The target is a ribosomal RNA methyltransferase FtsJ domain-containing protein from Actinomycetota, possibly a single domain of it.

Target sequence: MQLVTADLSFISITRVLPALIRACEQGGHLVLLVKPQFEAGKAEVSKGHGVITDPAIHDRVRQEVHSALIATGCDVLGWIDSPITGGDGNREFLVHATTDRPGFPA

Starting minibinder sequence: GPSEEFMLSIAEQMAKDMDRGLSPEEIVADFKKKFPDIKSVKPEDIPADPKDPDKKILVFIIRIN

Computed backbone of the complex, before any changes:
């Protein structure tokens, strides 16, 4: 069984999902660290000086990543809060998904 | 197959190792030590966008028995 995991900085996960999914075989797992400071809008990030503390923004970020995973053909199996705080105090989240793409190497 | 808790613990450990500043090779070694059910761990730089091959992201490709 295959698992692809990544901890990305300075780029939105939703923008690189096609690349992450291409690294997965069919039925492979993705477990990704979601960083709200890299998913939220520039104005929102600037207001908090790089730190997102608003729970409504956290919820929106998770929903946007969740929707992006579904739209690219993944199943989302779960979310947890990351036990690791970002270096500037940002809350971060882990998402677990499986790809349901047809197996290209088959 | 591996439980959701196991899958999330792998990603948690990757995040901890990255935060500690470990190199990809050090992360591979740490994973093999902490997760004996892992068959292989491979760090890989993949293009974020196929139209711009110079922009890469680091992923870890893991195989579990």
């Amino acid at each position: 069984m295959q698992l692809v995991t990544a901890d990305l900085s300075f780029i939105s996960i939703t923008r690189v999902l096609p690349a992450l999914i291409r690294a997965c075989e069919q039925g492979g797992h993705l477990v990704l660290l979601v960083k709200p400071q890299f998913e939220a809008g520039k104005a929102e990030v600037s207001k908090g000086h790089g730190v997102i503390t608003d729970p409504a923004i956290h919820d929106r970020v998770r929903q946007e990543v969740h929707s992006a995973l579904i739209a690219t053909g993944c199943d989302v199996l779960g979310w947890i809060d990351s036990p690791i705080t970002g270096g500037d105090g940002n809350r971060e989240f882990l998402v677990h998904a499986t790809t349901d793409r047809p197996g290209f190497p088959a | 197959g591996p439980s959701e808790e196991f899958m999330l613990s792998i990603a948690e450990q990757m995040a901890k190792d990255m935060d500690r500043g470990l190199s990809p090779e050090e992360i591979v070694a740490d994973f093999k030590k902490k997760f004996p059910d892992i068959k292989s761990v491979k760090p890989e730089d993949i293009p974020a966008d196929p139209k711009d091959p110079d922009k890469k992201i680091l992923v870890f490709i893991i195989r579990i028995n």

Every structure and outcome here is a model's prediction, not a laboratory measurement.

The first trial swaps P to W at position 50, in a binder loop, and R to K at position 63, in its second strand, which likely makes the binder much looser than the starting design. W50 leaves proline's contact with target R22 for I11, V16 and A19, while binder I46 and I57 lose their hold on that helical patch. K63 keeps the positive charge but not the salt bridge to target E25. New contacts form in the shifted pose, apparently without compensating, and neither swap can be blamed alone.

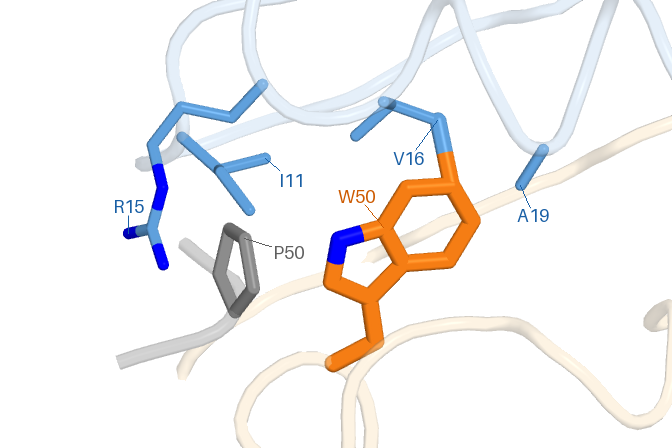
P to W at position 50 near target I11, R15, V16 and A19, with the old binder laid onto the new pose (old side chain gray, new orange, target residues blue). Here and below, any dashes link polar atoms that lie close in one sampled model; some don't hold up in repeat predictions, and the text doesn't count them.

Per the model, binding after E to T at position 4, in the binder's first helix, moves neither up nor down. The glutamate only grazes the target, whereas threonine packs against target H96 and hydrogen-bonds to it. These additions bring no evident benefit, so the starting design stays.

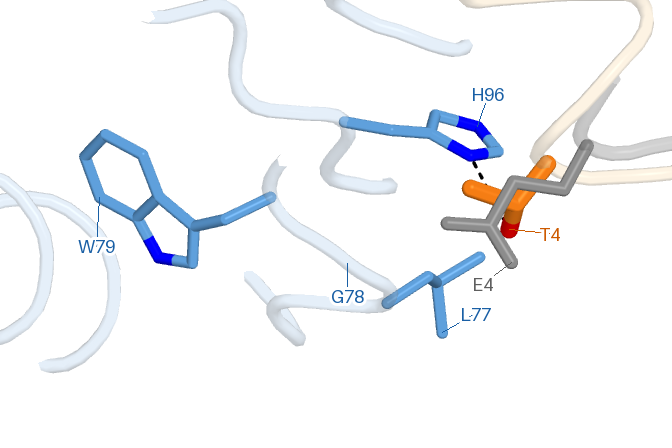
E to T at position 4, with target L77, G78, W79 and H96.

Further along that helix, E to T at position 12 is a non-event for predicted binding. Both residues rest on target P83, which suggests that this contact needs neither glutamate's length nor its charge.

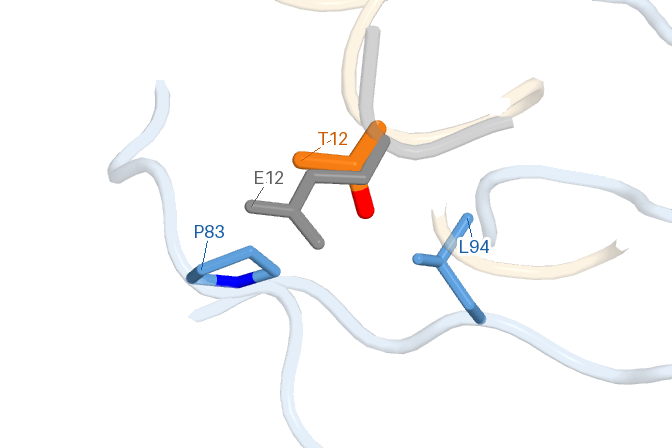
E to T at position 12, with target P83 and L94.

Carrying A to V at loop position 48 and I to F at strand position 57, the binder is predicted to be impaired relative to the start. V48 reaches target V16, which alanine merely brushes. F57, however, retains only target L8 from isoleucine's pocket of L8, V16 and L20. A flat ring may fit there less well than a branched chain, although the trial does not separate the swaps.

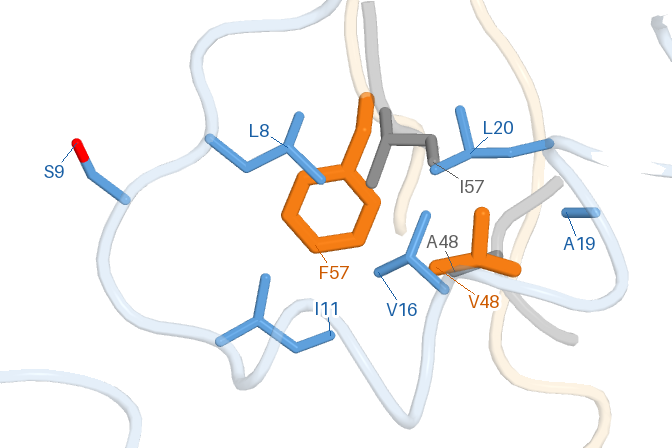
I to F at position 57 and A to V at position 48, with target L8, S9, I11, V16, A19 and L20.

For E to W at position 12 with P to M at position 47, in the first strand, the model expects binding to hold. Tryptophan extends the contact with target P83 to I84, and methionine, like proline, only skims target A19 and R22. Elsewhere, binder E4 gains a hydrogen bond to target H96 as M7 leaves it. Neither swap is kept.

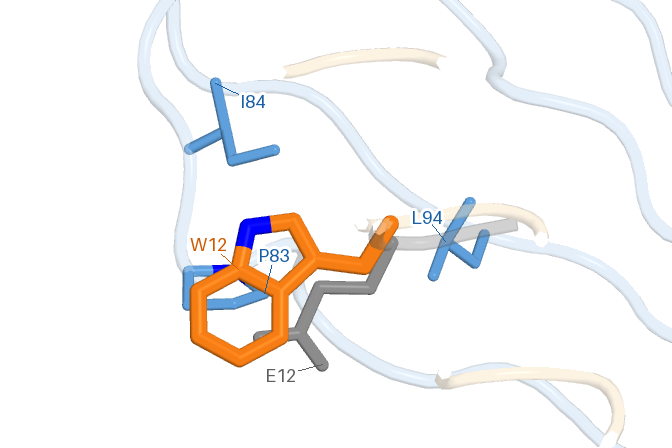
E to W at position 12, with target P83, I84 and L94.

Swapping A to L at helix position 11 and L to A at strand position 58 likely gives a looser binder than the start. Leucine adds target L32 to alanine's contacts with V31 and L94, but binder M14 comes away from target A6 and D7. Position 58 is marginal to the interface in either form. The larger residue at 11 may prop the helix away from the target, though the loss at 58 could also matter.

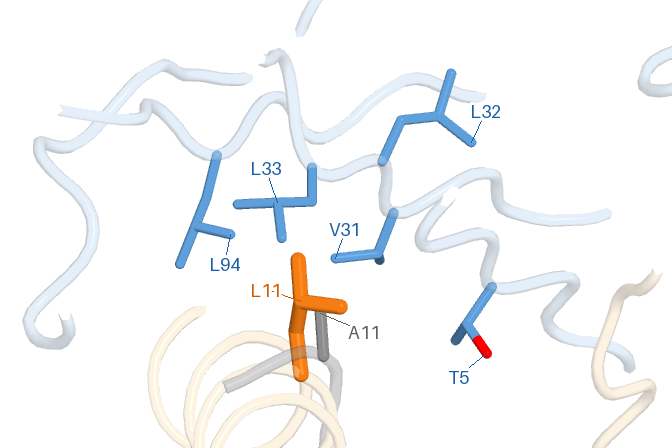
A to L at position 11, with target T5, V31, L32, L33 and L94.

With K to R at position 16 in the first helix, modelled binding stays level. Both long, positively charged side chains lie against target I84, presumably through their hydrocarbon portions, so the different tip changes little.

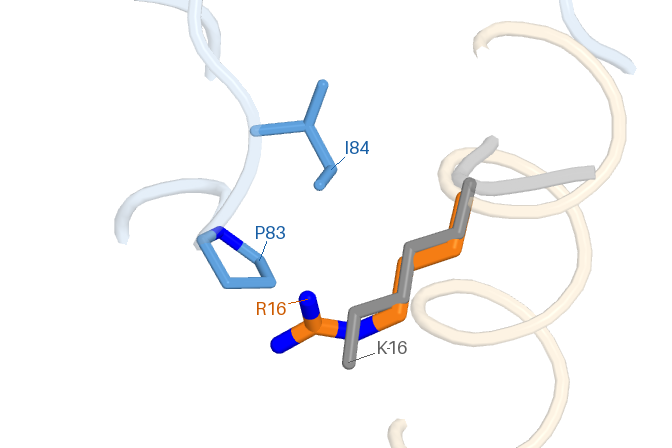
K to R at position 16, with target P83 and I84.

The swap of I to V at position 62, in the second strand, counts as neither gain nor loss for predicted binding. The shorter side chain stops packing on target L3, but the backbone hydrogen bond to that residue survives. Strand pairing may matter more here than side-chain reach.

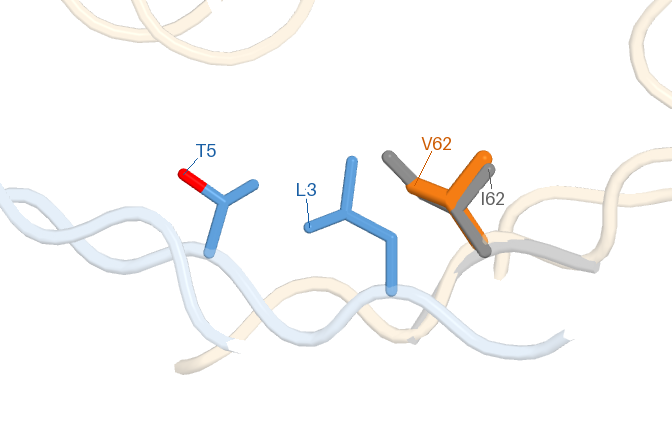
I to V at position 62, with target L3 and T5.

Carrying M to L at position 7 in the first helix, the binder is improved in predicted binding, and this becomes the best design so far. Methionine touches target M1, L3, H29 and H96, while leucine settles mainly on M1 and H29. Nearby, binder E4 hydrogen-bonds to target H96 and binder L8 reaches target L94. Those additions also appear in the neutral fifth trial, so they cannot fully explain the gain. The less flexible leucine may simply seat the helix better.

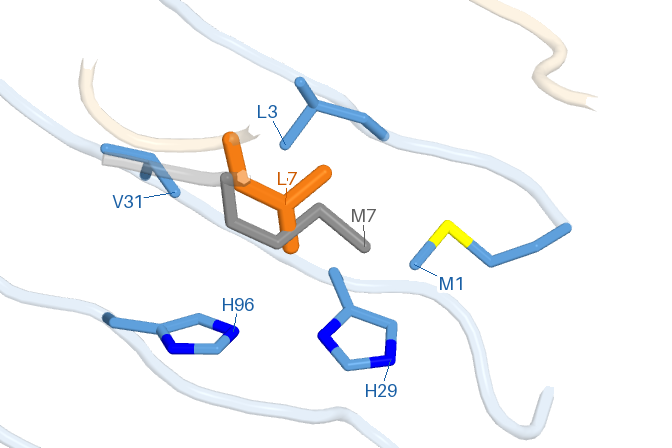
M to L at position 7, with target M1, L3, H29, V31 and H96.

For A to H at helix position 15, the model expects binding to match the best design so far. Alanine has little contact, whereas histidine packs on target I84 and hydrogen-bonds to the backbone of T85. At the helix's other end, binder E4 loses target H96 and L7 loses M1. The changes may cancel, and alanine stays.

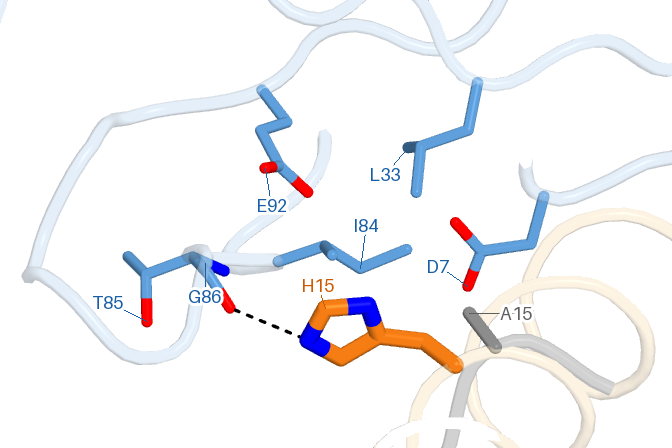
A to H at position 15, with target D7, L33, I84, T85, G86 and E92.

Swapping L to F at helix position 8 likely makes the binder tighter than the best design so far. Leucine covers target I80 and L94, and phenylalanine keeps these while spreading onto V31, W79, V95 and H96. A broad ring plausibly buries more of this largely nonpolar sheet surface. F8 is carried forward alongside L7.

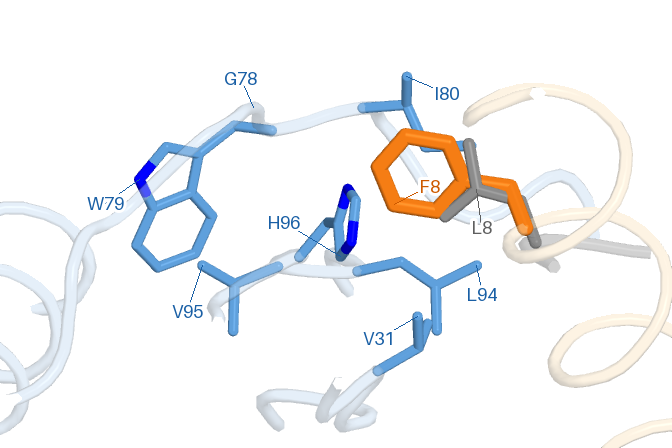
L to F at position 8, with target V31, G78, W79, I80, L94, V95 and H96.

Per the model, binding after F to K at position 60, in the second strand, moves sharply downward from the best design so far. Phenylalanine's listed role is a backbone hydrogen bond to target T5, which disappears with lysine, and binder L7 also loses target M1. Since lysine has the same backbone groups, the effect is probably indirect: the aromatic side chain may hold the strand in position to pair.

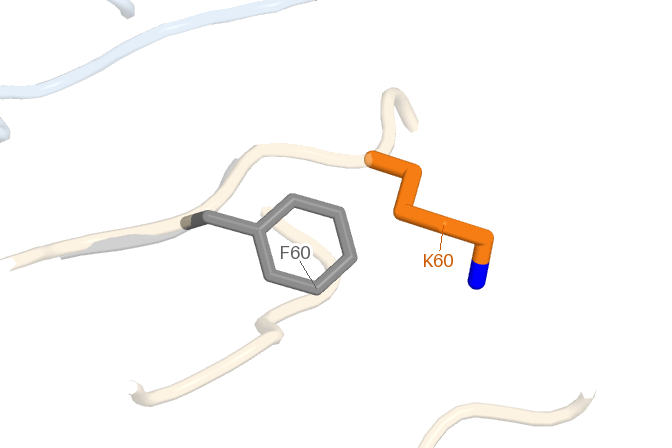
F to K at position 60, with the old binder laid onto the new pose and no target residue near enough to draw.

Together, L to Q at position 7 and I to E at position 10 are a large loss for predicted binding. Q7 keeps target M1 and H96 but loses H29, and E10 all but abandons isoleucine's contact with target L3. Binder D19 also ends up near the like charges of target D7 and E92. Burying polar groups on this helix face is probably costly, but each swap's share is unknown.

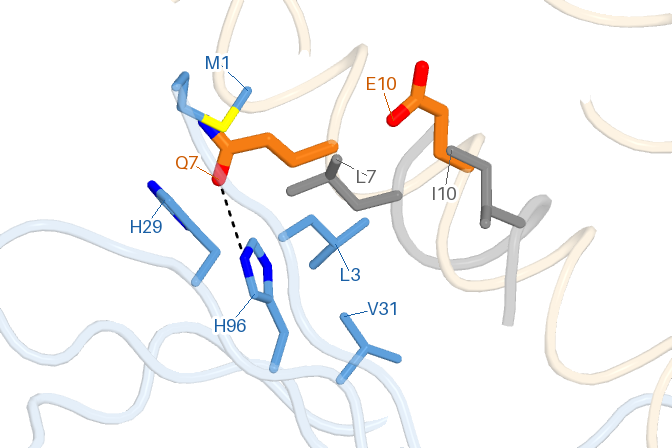
L to Q at position 7 and I to E at position 10, with target M1, L3, H29, V31 and H96.

Carrying I to Y at position 10 alone, the binder is impaired in modelled binding relative to the best design so far. Tyrosine still packs on target L3, and although binder R63 loses target Q2, the contacts offer no clear explanation. Taken with the glutamate variant, this suggests a preference for a compact aliphatic side chain.

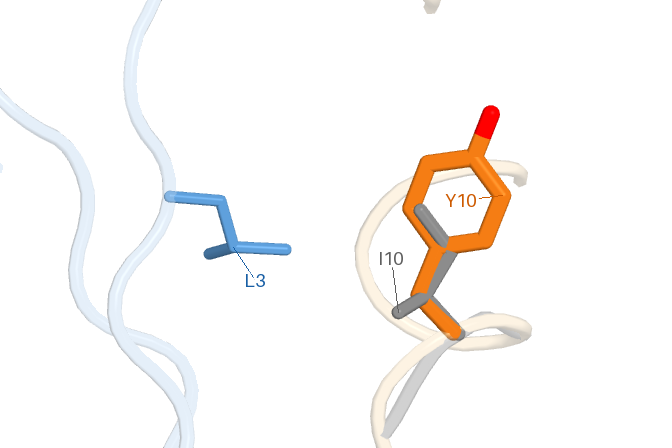
I to Y at position 10, with target L3.

For D to R at helix position 19 with K to F at loop position 55, the model expects binding to rise. Neither original residue contacts the target steadily. R19 forms salt bridges with target D7 and E92 and packs on I84, despite the like charge of nearby K35. F55 finds a nonpolar partner in target I11. Either the charge reversal or the new packing could be responsible, and both swaps enter the best design so far.

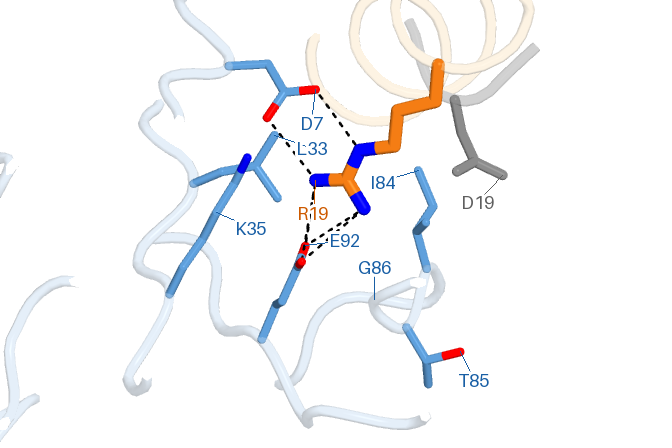
D to R at position 19, with target D7, L33, K35, I84, T85, G86 and E92.

Swapping I to L at strand position 62 likely leaves the binder neither tighter nor looser. Leucine preserves both the backbone hydrogen bond and the packing with target L3. As with valine, the exact aliphatic shape seems unimportant, and isoleucine is retained.

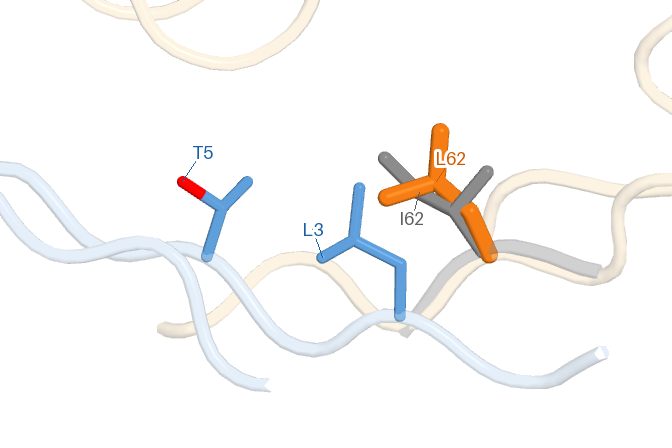
I to L at position 62, with target L3 and T5.

Per the model, binding after L to V at position 7 moves downward from the best design so far. Leucine contacts target M1, H29 and H96 in this background, while valine keeps H96 but trades the others for L3 and V31. Binder A15 and I64 also lose packing on target D7 and L3, respectively. Valine's shorter reach and poorer fit to helices may both contribute, so leucine stays.

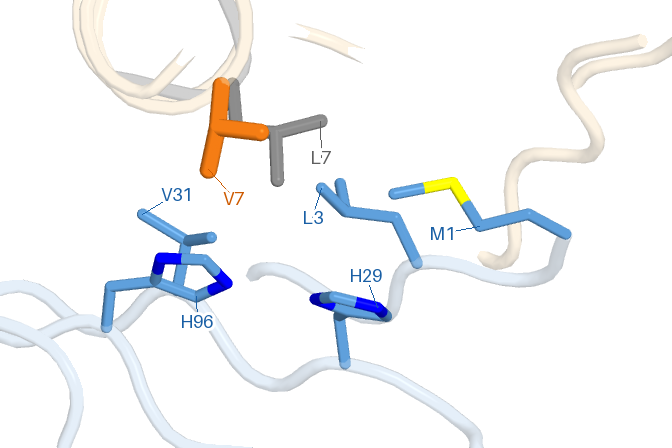
L to V at position 7, with target M1, L3, H29, V31 and H96.

The best design overall comes from the fifteenth trial and carries L7, F8, R19 and F55. It is predicted to bind far better than the start, with a confidently modelled interface.

Final sequence: GPSEEFLFSIAEQMAKDMRRGLSPEEIVADFKKKFPDIKSVKPEDIPADPKDPDFKILVFIIRIN

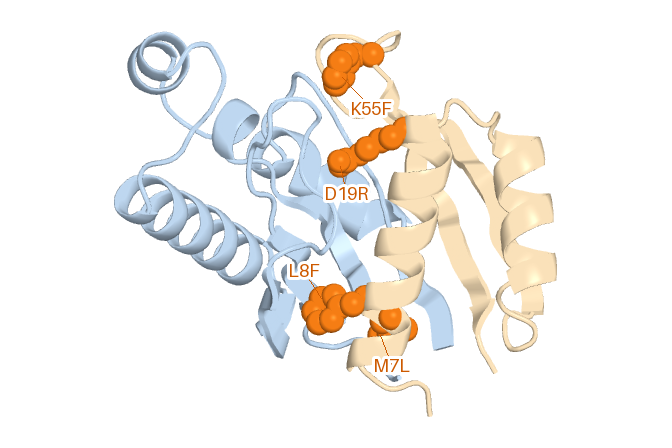
The whole final complex, with the target pale blue, the binder pale orange and side chains that differ from the start as orange spheres.

For this target, the predictions favor a binder strand paired with the target's first strand, through backbone hydrogen bonds from positions 60, 62 and 64 to target T5, L3 and M1. They favor phenylalanine over lysine at 60 and accept isoleucine, leucine or valine at 62. Beside that strand, the binder helix does best with a nonpolar face: leucine at 7 against target M1, H29 and H96, phenylalanine at 8 over I80 and L94, and isoleucine at 10 on L3. Positions 4, 12, 15 and 16 tolerate the alternatives tried.

Evidence from paired swaps is less specific, but it favors arginine at 19 facing target D7 and E92, and phenylalanine at 55 on target I11. It also supports keeping alanine at 11, proline at 50, isoleucine at 57 in the target's L8, V16 and L20 pocket, and arginine at 63 opposite target E25. The predictions argue against valine at 7, tyrosine at 10 and lysine at 60 and, more tentatively, against polar residues at 7 and 10 or added bulk at 11, 50 and 57.